# Side-chain choices in a minibinder for a peptidase S26 domain protein

The target was a peptidase S26 domain-containing protein from Chlorellaceae.

Target sequence: MAHRAPSMRYMGLKVVQGLQEAAAALSSATASLPEAMQRGLDAYRRQLTSVMLLTGAAMAPTLNPKGSSQPDSVERLLVRLLPRPSERTVFTGDVVAFASPLTLAAAAAPGGGGLAGALGLPPGGAAAAAAAEDAAERLANTMVRRVAAMPGDELVTGEDEEAAGFESLVVPEGHCWVLADNAQLEPPRVIDSRAFGLLPLSAIVGRVLYCARSHTDHGPVENSEEGMAADAPVLEAELDVEALCSD

Starting minibinder: PSPREEERAELRYQLMKELFELIVQLLILVVLVVVPGVPINEETLNVGRDIVRKFEGHYERVREFKEKFA

Co-folded model of the target and the binder:
């Protein structure tokens, strides 16, 4: 309708994306100079966001609040893609989409009980098979959780009866701790860092900017102050509520 | 705004977008040559010449726009 004159900050982000992709292509020695130029231009032209569908109740009430009462409820998310996630781009309080670490562990497991082996479950039996099937359904695809701790943060992981205090862990470099927003769920009914431990930052796909349930029920997601400040020009330039809701 | 004014504004926006993409292509080439040290050879010069031809084509489209909406 009106002119689409994006901000200088937004255009700078697009230029940097193009430069980074061109440099990566050339550095890998898999691309000639013309090919690296084309990959850079293609990356510059690409949107910084993507749409993702969310099911389940793990992030209620923040996301998919009807997921507890309506198991088939689906929420549409606008996700800022982070191709190089790091301590400088991801912050405590961010709602992130990431590749499930349980799927990666299942894929890496040598032979044996397959998914049951990857989860440390005994092979055989109907009860073990049912638990493995439930785990497989939750291992699919990308998960969405909130970053509770970043490198250098201290986590209370349990009680230390010998010290009459709490057991703690400092989050190591390259990792984070993620939790579901739904306070009514605990492991094993919800899968987050309480179940799988530290999440590598490299597994993060992006930060969730916006959610849509319907044309009358949609809004921005509250992330860290740093994350929201970084994403503001992206959300302004790339949010199309009508397109997001029309599915 | 009139339909002509809307058309003029949209075409100007498209021309500005095209120019910025050409500047980005030039910037990528410069950065790839300077930072990782890609040698200046015939391939590099051909890429540079192709970018120059694109700028020349863009200049002609700007001239046509100015004539249409003078």
């Amino acid at each position: 309708m009106a002119h689409r004159a994006p901000s200088m900050r937004y255009m700078g982000l697009k230029v940097v994306q193009g430069l980074q992709e061109a440099a990566a292509a050339l550095s890998s020695a898999t691309a000639s100079l013309p090919e690296a130029m084309q990959r850079g231009l293609d990356a510059y032209r690409r949107q910084l966001t993507s749409v993702m569908l969310l099911t389940g109740a793990a992030m209620a009430p923040t996301l998919n609040p009807k997921g507890s009462s309506q198991p088939d409820s689906v929420e549409r998310l606008l996700v800022r893609l982070l191709p190089r996630p790091s301590e400088r781009t991801v912050f405590t309080g961010d709602v992130v989409a990431f590749a499930s670490p349980l799927t990666l562990a299942a894929a890496a497991a040598p032979g044996g009980g397959g998914l049951a082996g990857a989860l440390g479950l005994p092979p055989g039996g109907a009860a073990a098979a049912a638990a493995a099937e439930d785990a497989a359904e939750r291992l699919a695809n990308t998960m969405v959780r909130r970053v509770a701790a970043m490198p250098g943060d201290e986590l209370v992981t349990g009680e230390d009866e010998e010290a009459a205090g709490f057991e703690s862990l400092v989050v190591p470099e390259g990792h984070c701790w993620v939790l579901a927003d739904n306070a009514q769920l605990e492991p094993p009914r919800v899968i987050d860092s309480r179940a799988f431990g530290l999440l590598p930052l490299s597994a993060i796909v992006g930060r969730v900017l916006y959610c849509a349930r319907s044309h009358t029920d949609h809004g921005p997601v509250e992330n860290s102050e740093e994350g929201m400040a970084a994403d503001a020009p992206v959300l302004e330039a790339e949010l199309d509520v009508e397109a997001l809701c029309s599915d | 705004p009139s339909p002509r004014e809307e058309e003029r504004a949209e075409l100007r926006y498209q021309l500005m977008k095209e120019l910025f993409e050409l500047i980005v292509q030039l910037l990528i080439l410069v950065v790839l040559v300077v930072v990782p040290g890609v040698p200046i050879n015939e391939e590099t010069l051909n890429v540079g010449r192709d970018i120059v031809r694109k700028f020349e084509g863009h200049y002609e489209r700007v001239r046509e726009f100015k004539e249409k909406f003078a």

All structures and binding outcomes here were predicted by computation, and none was measured in an experiment.

## Positions along the binder's two helices

The first trial made Ile51Phe in the binder's second helix, where the isoleucine only grazed target Met37. Predicted affinity turned out far lower, and the variant could not be placed reliably on the target. A rigid ring may have needed more room than this spot offered. The starting design remained the running best.

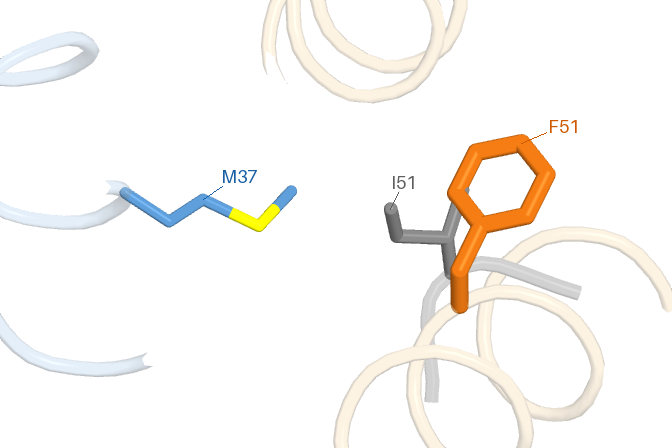
Ile51Phe beside target Met37, with the old side chain in gray, the new one in orange and the target in blue. Dashes in these pictures mark polar contacts in a single prediction; the text counts only contacts that most of the models share.

Ala9Leu enlarged a first-helix residue that had no lasting contact with the target. In the prediction, it left the binder about as potent as the running best. Leu9 found no steady partner either, so its extra hydrophobic surface probably went unused, and it was not kept.

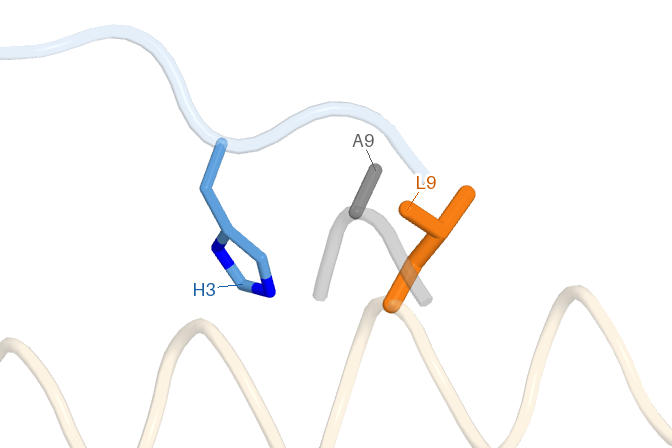
Ala9Leu, shown with target His3.

Ala9His put a polar ring at the same noncontacting position. In silico, affinity was on par with the running best. Histidine also made no stable contact, suggesting that position 9 lay outside the working interface. Alanine stayed.

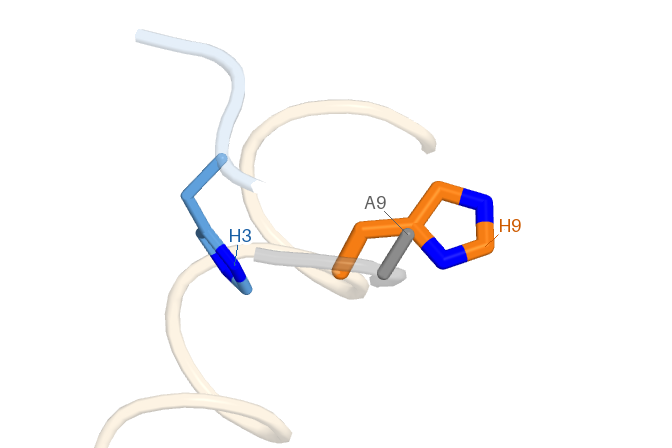
Ala9His, shown with target His3.

Glu43Tyr replaced a second-helix glutamate that rested against target Pro34. Its computed effect was to weaken binding, and it was dropped. No dependable bound structure emerged, though one possibility is that the large aromatic ring fitted poorly beside the proline.

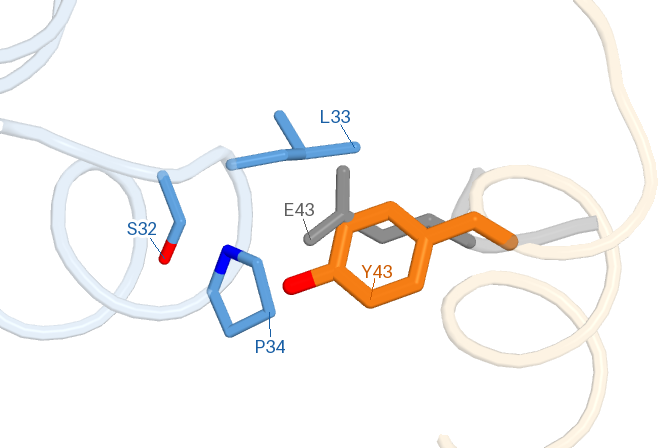
Glu43Tyr near target Ser32, Leu33 and Pro34.

## The middle of the first helix

Val24Trp swapped a small residue lying against target Tyr44 for the largest side chain available. Following this mutation, the binder was predicted to bind far more weakly, with no well-defined position on the target. Tryptophan was probably too bulky for a place where the helices ran close together, and valine was retained.

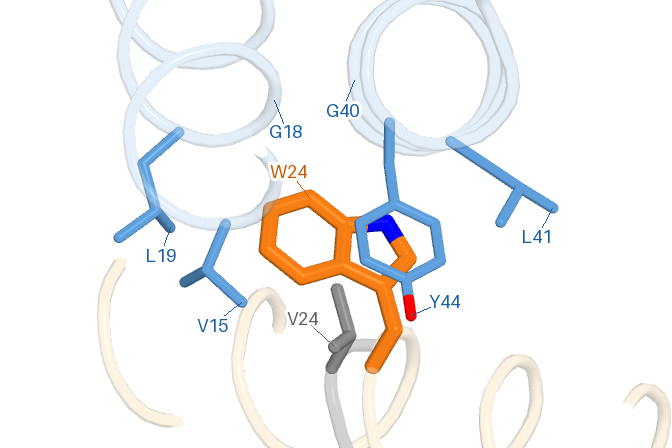
Val24Trp among target Val15, Gly18, Leu19, Gly40, Leu41 and Tyr44.

Tyr13Phe/Ile28Ala removed the hydroxyl from a tyrosine touching target His3 and shortened an isoleucine nestled against target Leu19, Met37 and Gly40. Modelled affinity came out far lower, no trustworthy complex formed, and the pair was discarded. Alanine may have left a hydrophobic hollow unfilled, but the trial could not separate that from the change at position 13.

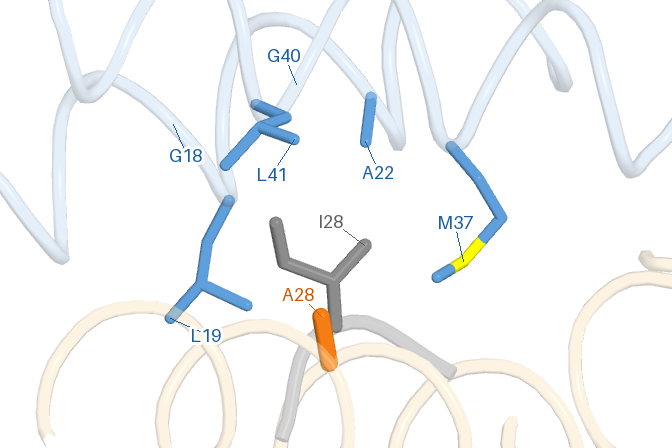
Ile28Ala, overlaid on the earlier design's pose, with target residues including Leu19, Met37 and Gly40.

Phe20Ala/Ile28Glu changed the same isoleucine along with a phenylalanine that touched target Met11, Val15 and Tyr44. The pair rendered the binder far less potent in the prediction and was rejected. Its binding geometry was uncertain. Losing a broad nonpolar contact and burying a negative charge could each have been costly.

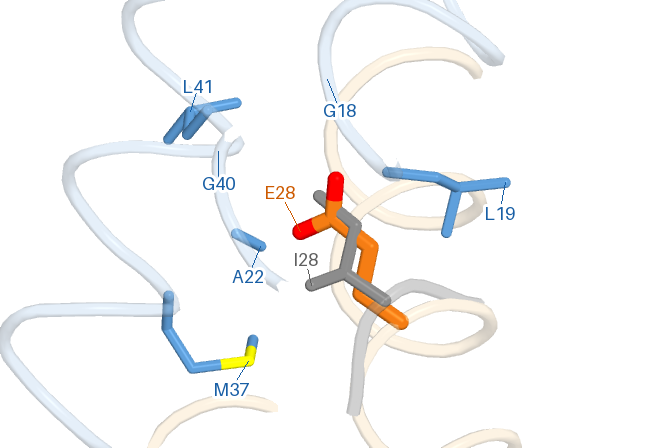
Ile28Glu, superimposed on the earlier design's pose, near target Leu19, Met37 and Gly40.

Ile28Gln/Leu32Ala made position 28 polar but neutral, and trimmed a leucine that lay against target Ala22, Ala23, Leu26 and Leu33. In silico, affinity declined steeply, with no convincing bound arrangement. Either mutation could have spoiled the match to this oily surface. The starting design was still the running best.

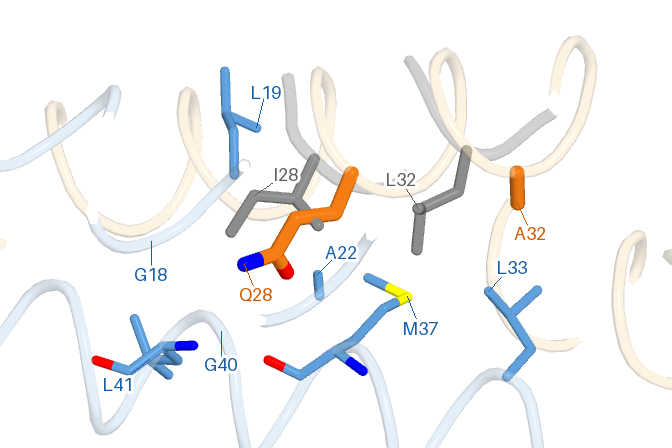
Ile28Gln/Leu32Ala with target residues including Leu19, Ala22, Leu33 and Met37.

Ile28Phe, made alone, presented a larger nonpolar side chain to target Leu19, Met37 and Gly40. Its predicted effect was to strengthen binding, and the variant became the running best. Phe28 kept those partners and added target Gly18, although binder Leu27 lost its contact with target Leu19. Because glycine has no side chain, the target's Gly18 and Gly40 likely left a recess that a flat ring filled better than isoleucine.

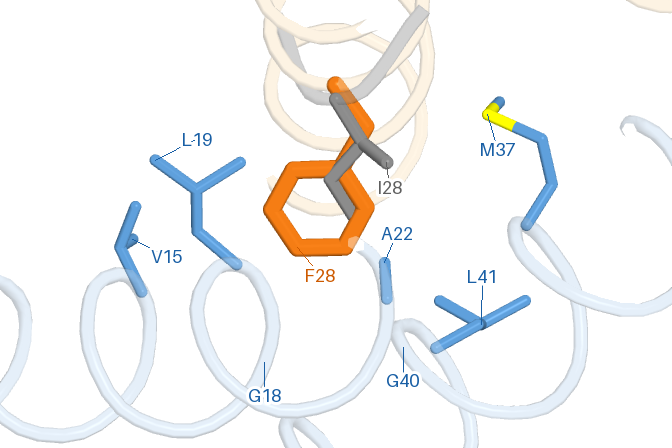
Ile28Phe amid target residues including Gly18, Leu19, Met37 and Gly40.

## Charged side chains around the hydrophobic face

On the Phe28 background, Glu43Leu removed the charge from a residue that now touched target Leu33 and Pro34. The binder was expected to bind about as strongly as before, so the glutamate stayed. Leu43 touched only Pro34 on the target. The charge seemed dispensable, which pointed to size or shape as tyrosine's earlier problem.

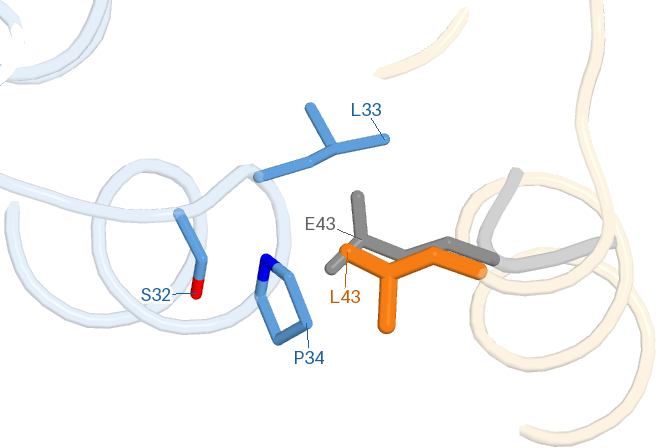
Glu43Leu beside target Ser32, Leu33 and Pro34.

Glu10Gln/Glu21Gln neutralized two first-helix residues. In the running best, Glu10 formed a hydrogen bond to target His3, while Glu21 leaned on target Leu41 and Tyr44 and made a salt bridge to target Arg45. Predicted affinity turned out far lower, no reliable complex was obtained, and both glutamates were kept. Glutamine is similar in size but cannot form a salt bridge, so losing the pairing with Arg45 was a plausible cause, though the change at position 10 may have contributed.

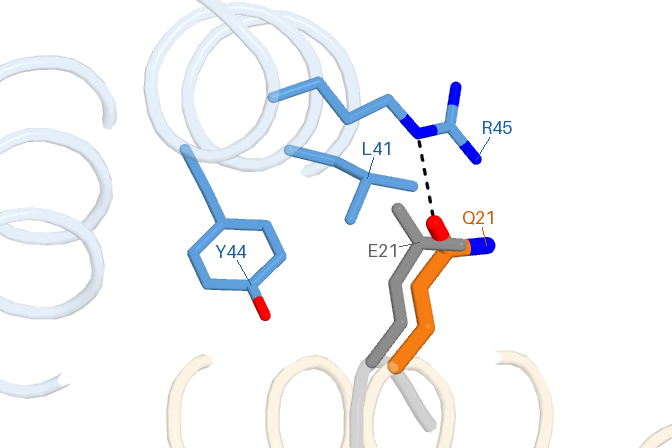
Glu21Gln with target Leu41, Tyr44 and Arg45.

Arg8Lys exchanged one positive side chain for another at a first-helix position with no persistent target contact. As modelled, it left the binder about equally potent and was not adopted. Lysine likewise stayed clear of the target, so there was probably little for the swap to affect.

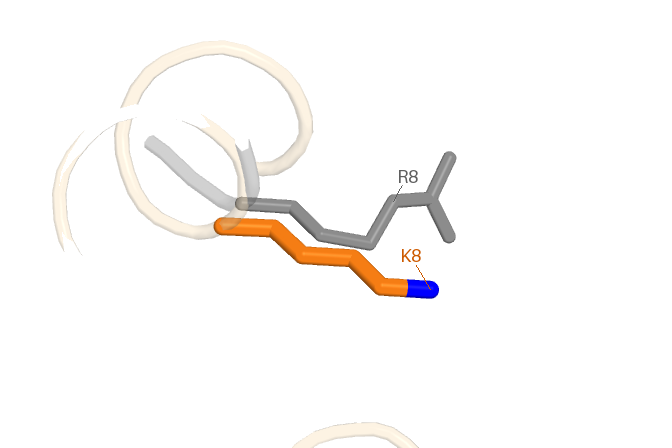
Arg8Lys, with no target residue near enough to be drawn.

## Facing the target's helices

Val24Thr/Tyr59Phe altered the valine against target Tyr44 and a second-helix tyrosine that had no regular target partner. In silico, affinity improved over the running best, and both mutations were carried forward. Thr24 touched target Val15 as well as Tyr44, while Phe59 remained out of contact. Threonine has nearly valine's shape and plausibly fitted where tryptophan could not. Still, Phe59 might have helped through the binder's own fold, so neither mutation could take sole credit.

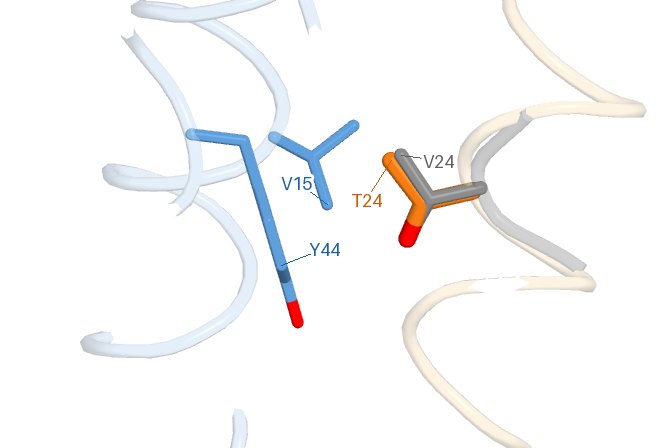
Val24Thr with target Val15 and Tyr44.

Leu29Phe/Val47Leu enlarged two binder residues that both touched target Met37, with Val47 also meeting target Leu33 and Pro34. The computed effect was to weaken binding, and the pair was set aside. Phe29 still reached Met37, but Leu47 no longer met Pro34, and binder Phe28 lost its own contact with Met37. The added bulk may have nudged apart surfaces that already fitted well.

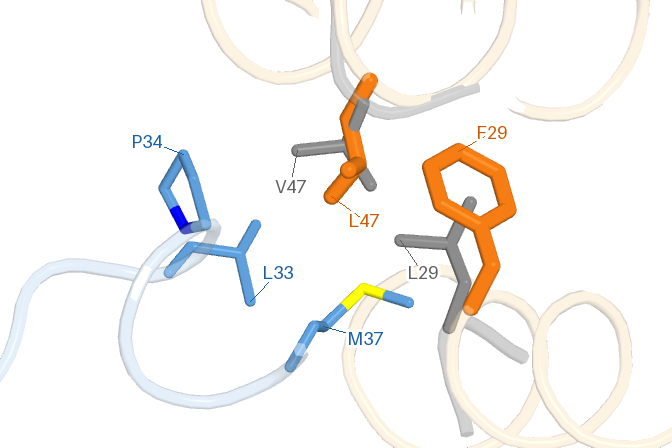
Leu29Phe/Val47Leu around target Leu33, Pro34 and Met37.

Glu10Lys/Phe28Leu reversed the charge of a glutamate that by now had no stable target contact, and replaced the ring lying against target Gly18, Leu19, Met37 and Gly40. Afterward the binder was predicted to bind far more weakly, and neither mutation was kept. Its placement was unresolved. Leucine may have underfilled the recess, but an effect of the charge reversal could not be excluded.

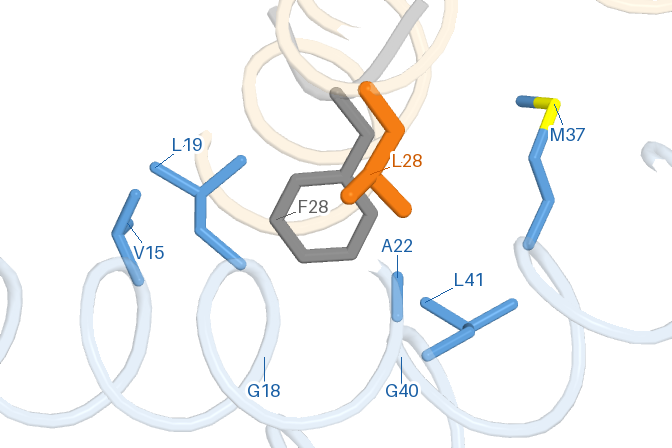
Phe28Leu among target residues including Gly18, Leu19, Met37 and Gly40.

Phe28His/Thr44Ser put a smaller, polar ring in that recess and shortened a second-helix threonine that just brushed target Leu33. Modelled affinity proved far lower, without a credible bound structure, and the running best stood. Burying histidine's nitrogens without hydrogen-bond partners was a likely penalty, although the serine was never tested alone.

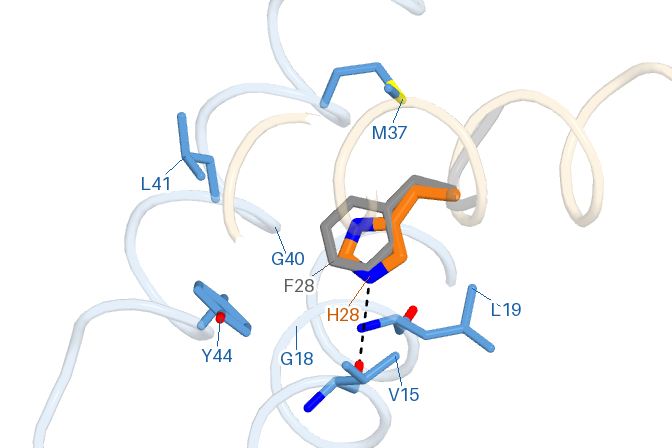
Phe28His with target residues including Gly18, Leu19, Met37 and Gly40.

## The rim of the interface

Lys17Met/Pro36Lys changed two first-helix residues, neither in steady contact with the target. In the prediction, the pair made the binder more potent, and it became the running best. Met17 settled against target Met11, Lys36 skimmed target Ala23 and Ser27, and the binder's loop residue Val38 gained a contact with target Leu33. Methionine may have extended the hydrophobic face, while replacing the rigid proline may have let the nearby loop shift. Their separate contributions were unknown.

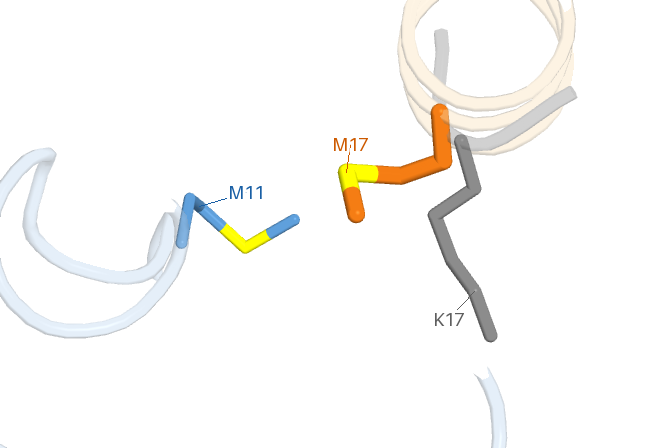
Lys17Met next to target Met11.

Glu43Gln substituted a neutral amide for the acid resting on target Pro34. In silico, affinity was about level with the running best, which stayed unchanged. Gln43 preserved the proline contact, again suggesting that charge mattered little there.

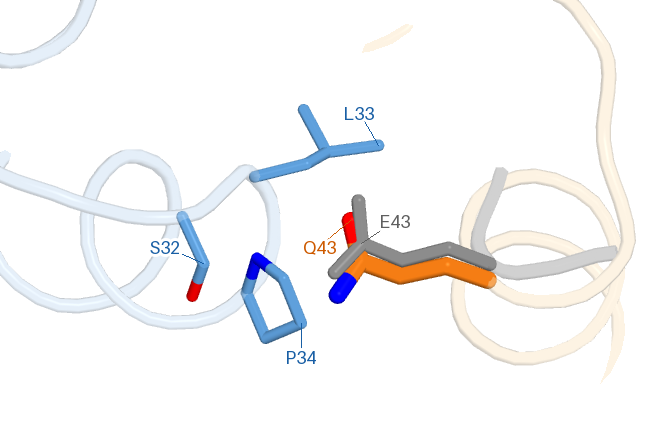
Glu43Gln alongside target Ser32, Leu33 and Pro34.

## The interface as a whole

The best design of the series carried Lys17Met/Val24Thr/Ile28Phe/Pro36Lys/Tyr59Phe. Its predicted binding ranked far above that of the start, and its interface was modelled with confidence.

Final sequence: PSPREEERAELRYQLMMELFELITQLLFLVVLVVVKGVPINEETLNVGRDIVRKFEGHFERVREFKEKFA

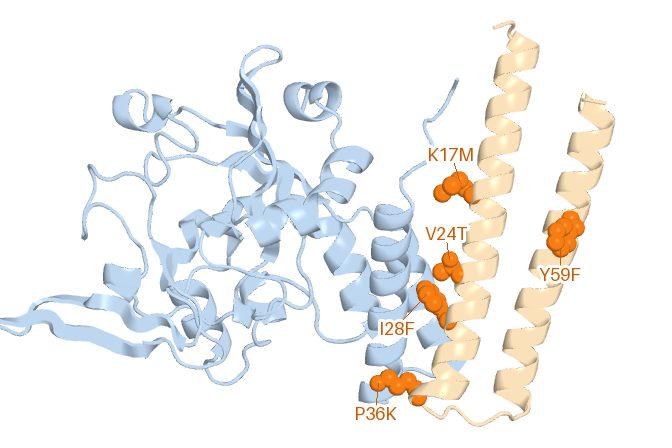
The whole final complex, with the target in pale blue, the binder in pale orange and the side chains that differ from the start as orange spheres.

Against this target, the predictions favored a closely fitted, mostly hydrophobic face on the binder's first helix. At its center, phenylalanine was the preferred residue at position 28, lying against target Gly18, Leu19, Met37 and Gly40. On one side, the aromatic Phe20 covered target Met11, Val15 and Tyr44, with the flexible Met17 also reaching Met11. On the other, Leu32 covered target Ala22, Ala23 and Leu26. Binder position 24 suited a compact threonine or valine, and Glu21 supplied a negative partner for target Arg45. Around target Leu33, Pro34 and Met37, the models preferred the binder's Leu29 and Val47 to a larger pair.

The predictions disfavored tryptophan at binder position 24, tyrosine at 43 and phenylalanine at 51, so a big ring appeared useful only where there was room for it. They also argued against a smaller or polar replacement for Phe28, against trimming Phe20 or Leu32, and against neutralizing Glu21, though those warnings all came from paired mutations. The swaps tried at binder positions 8 and 9, and leucine or glutamine at 43, made little predicted difference.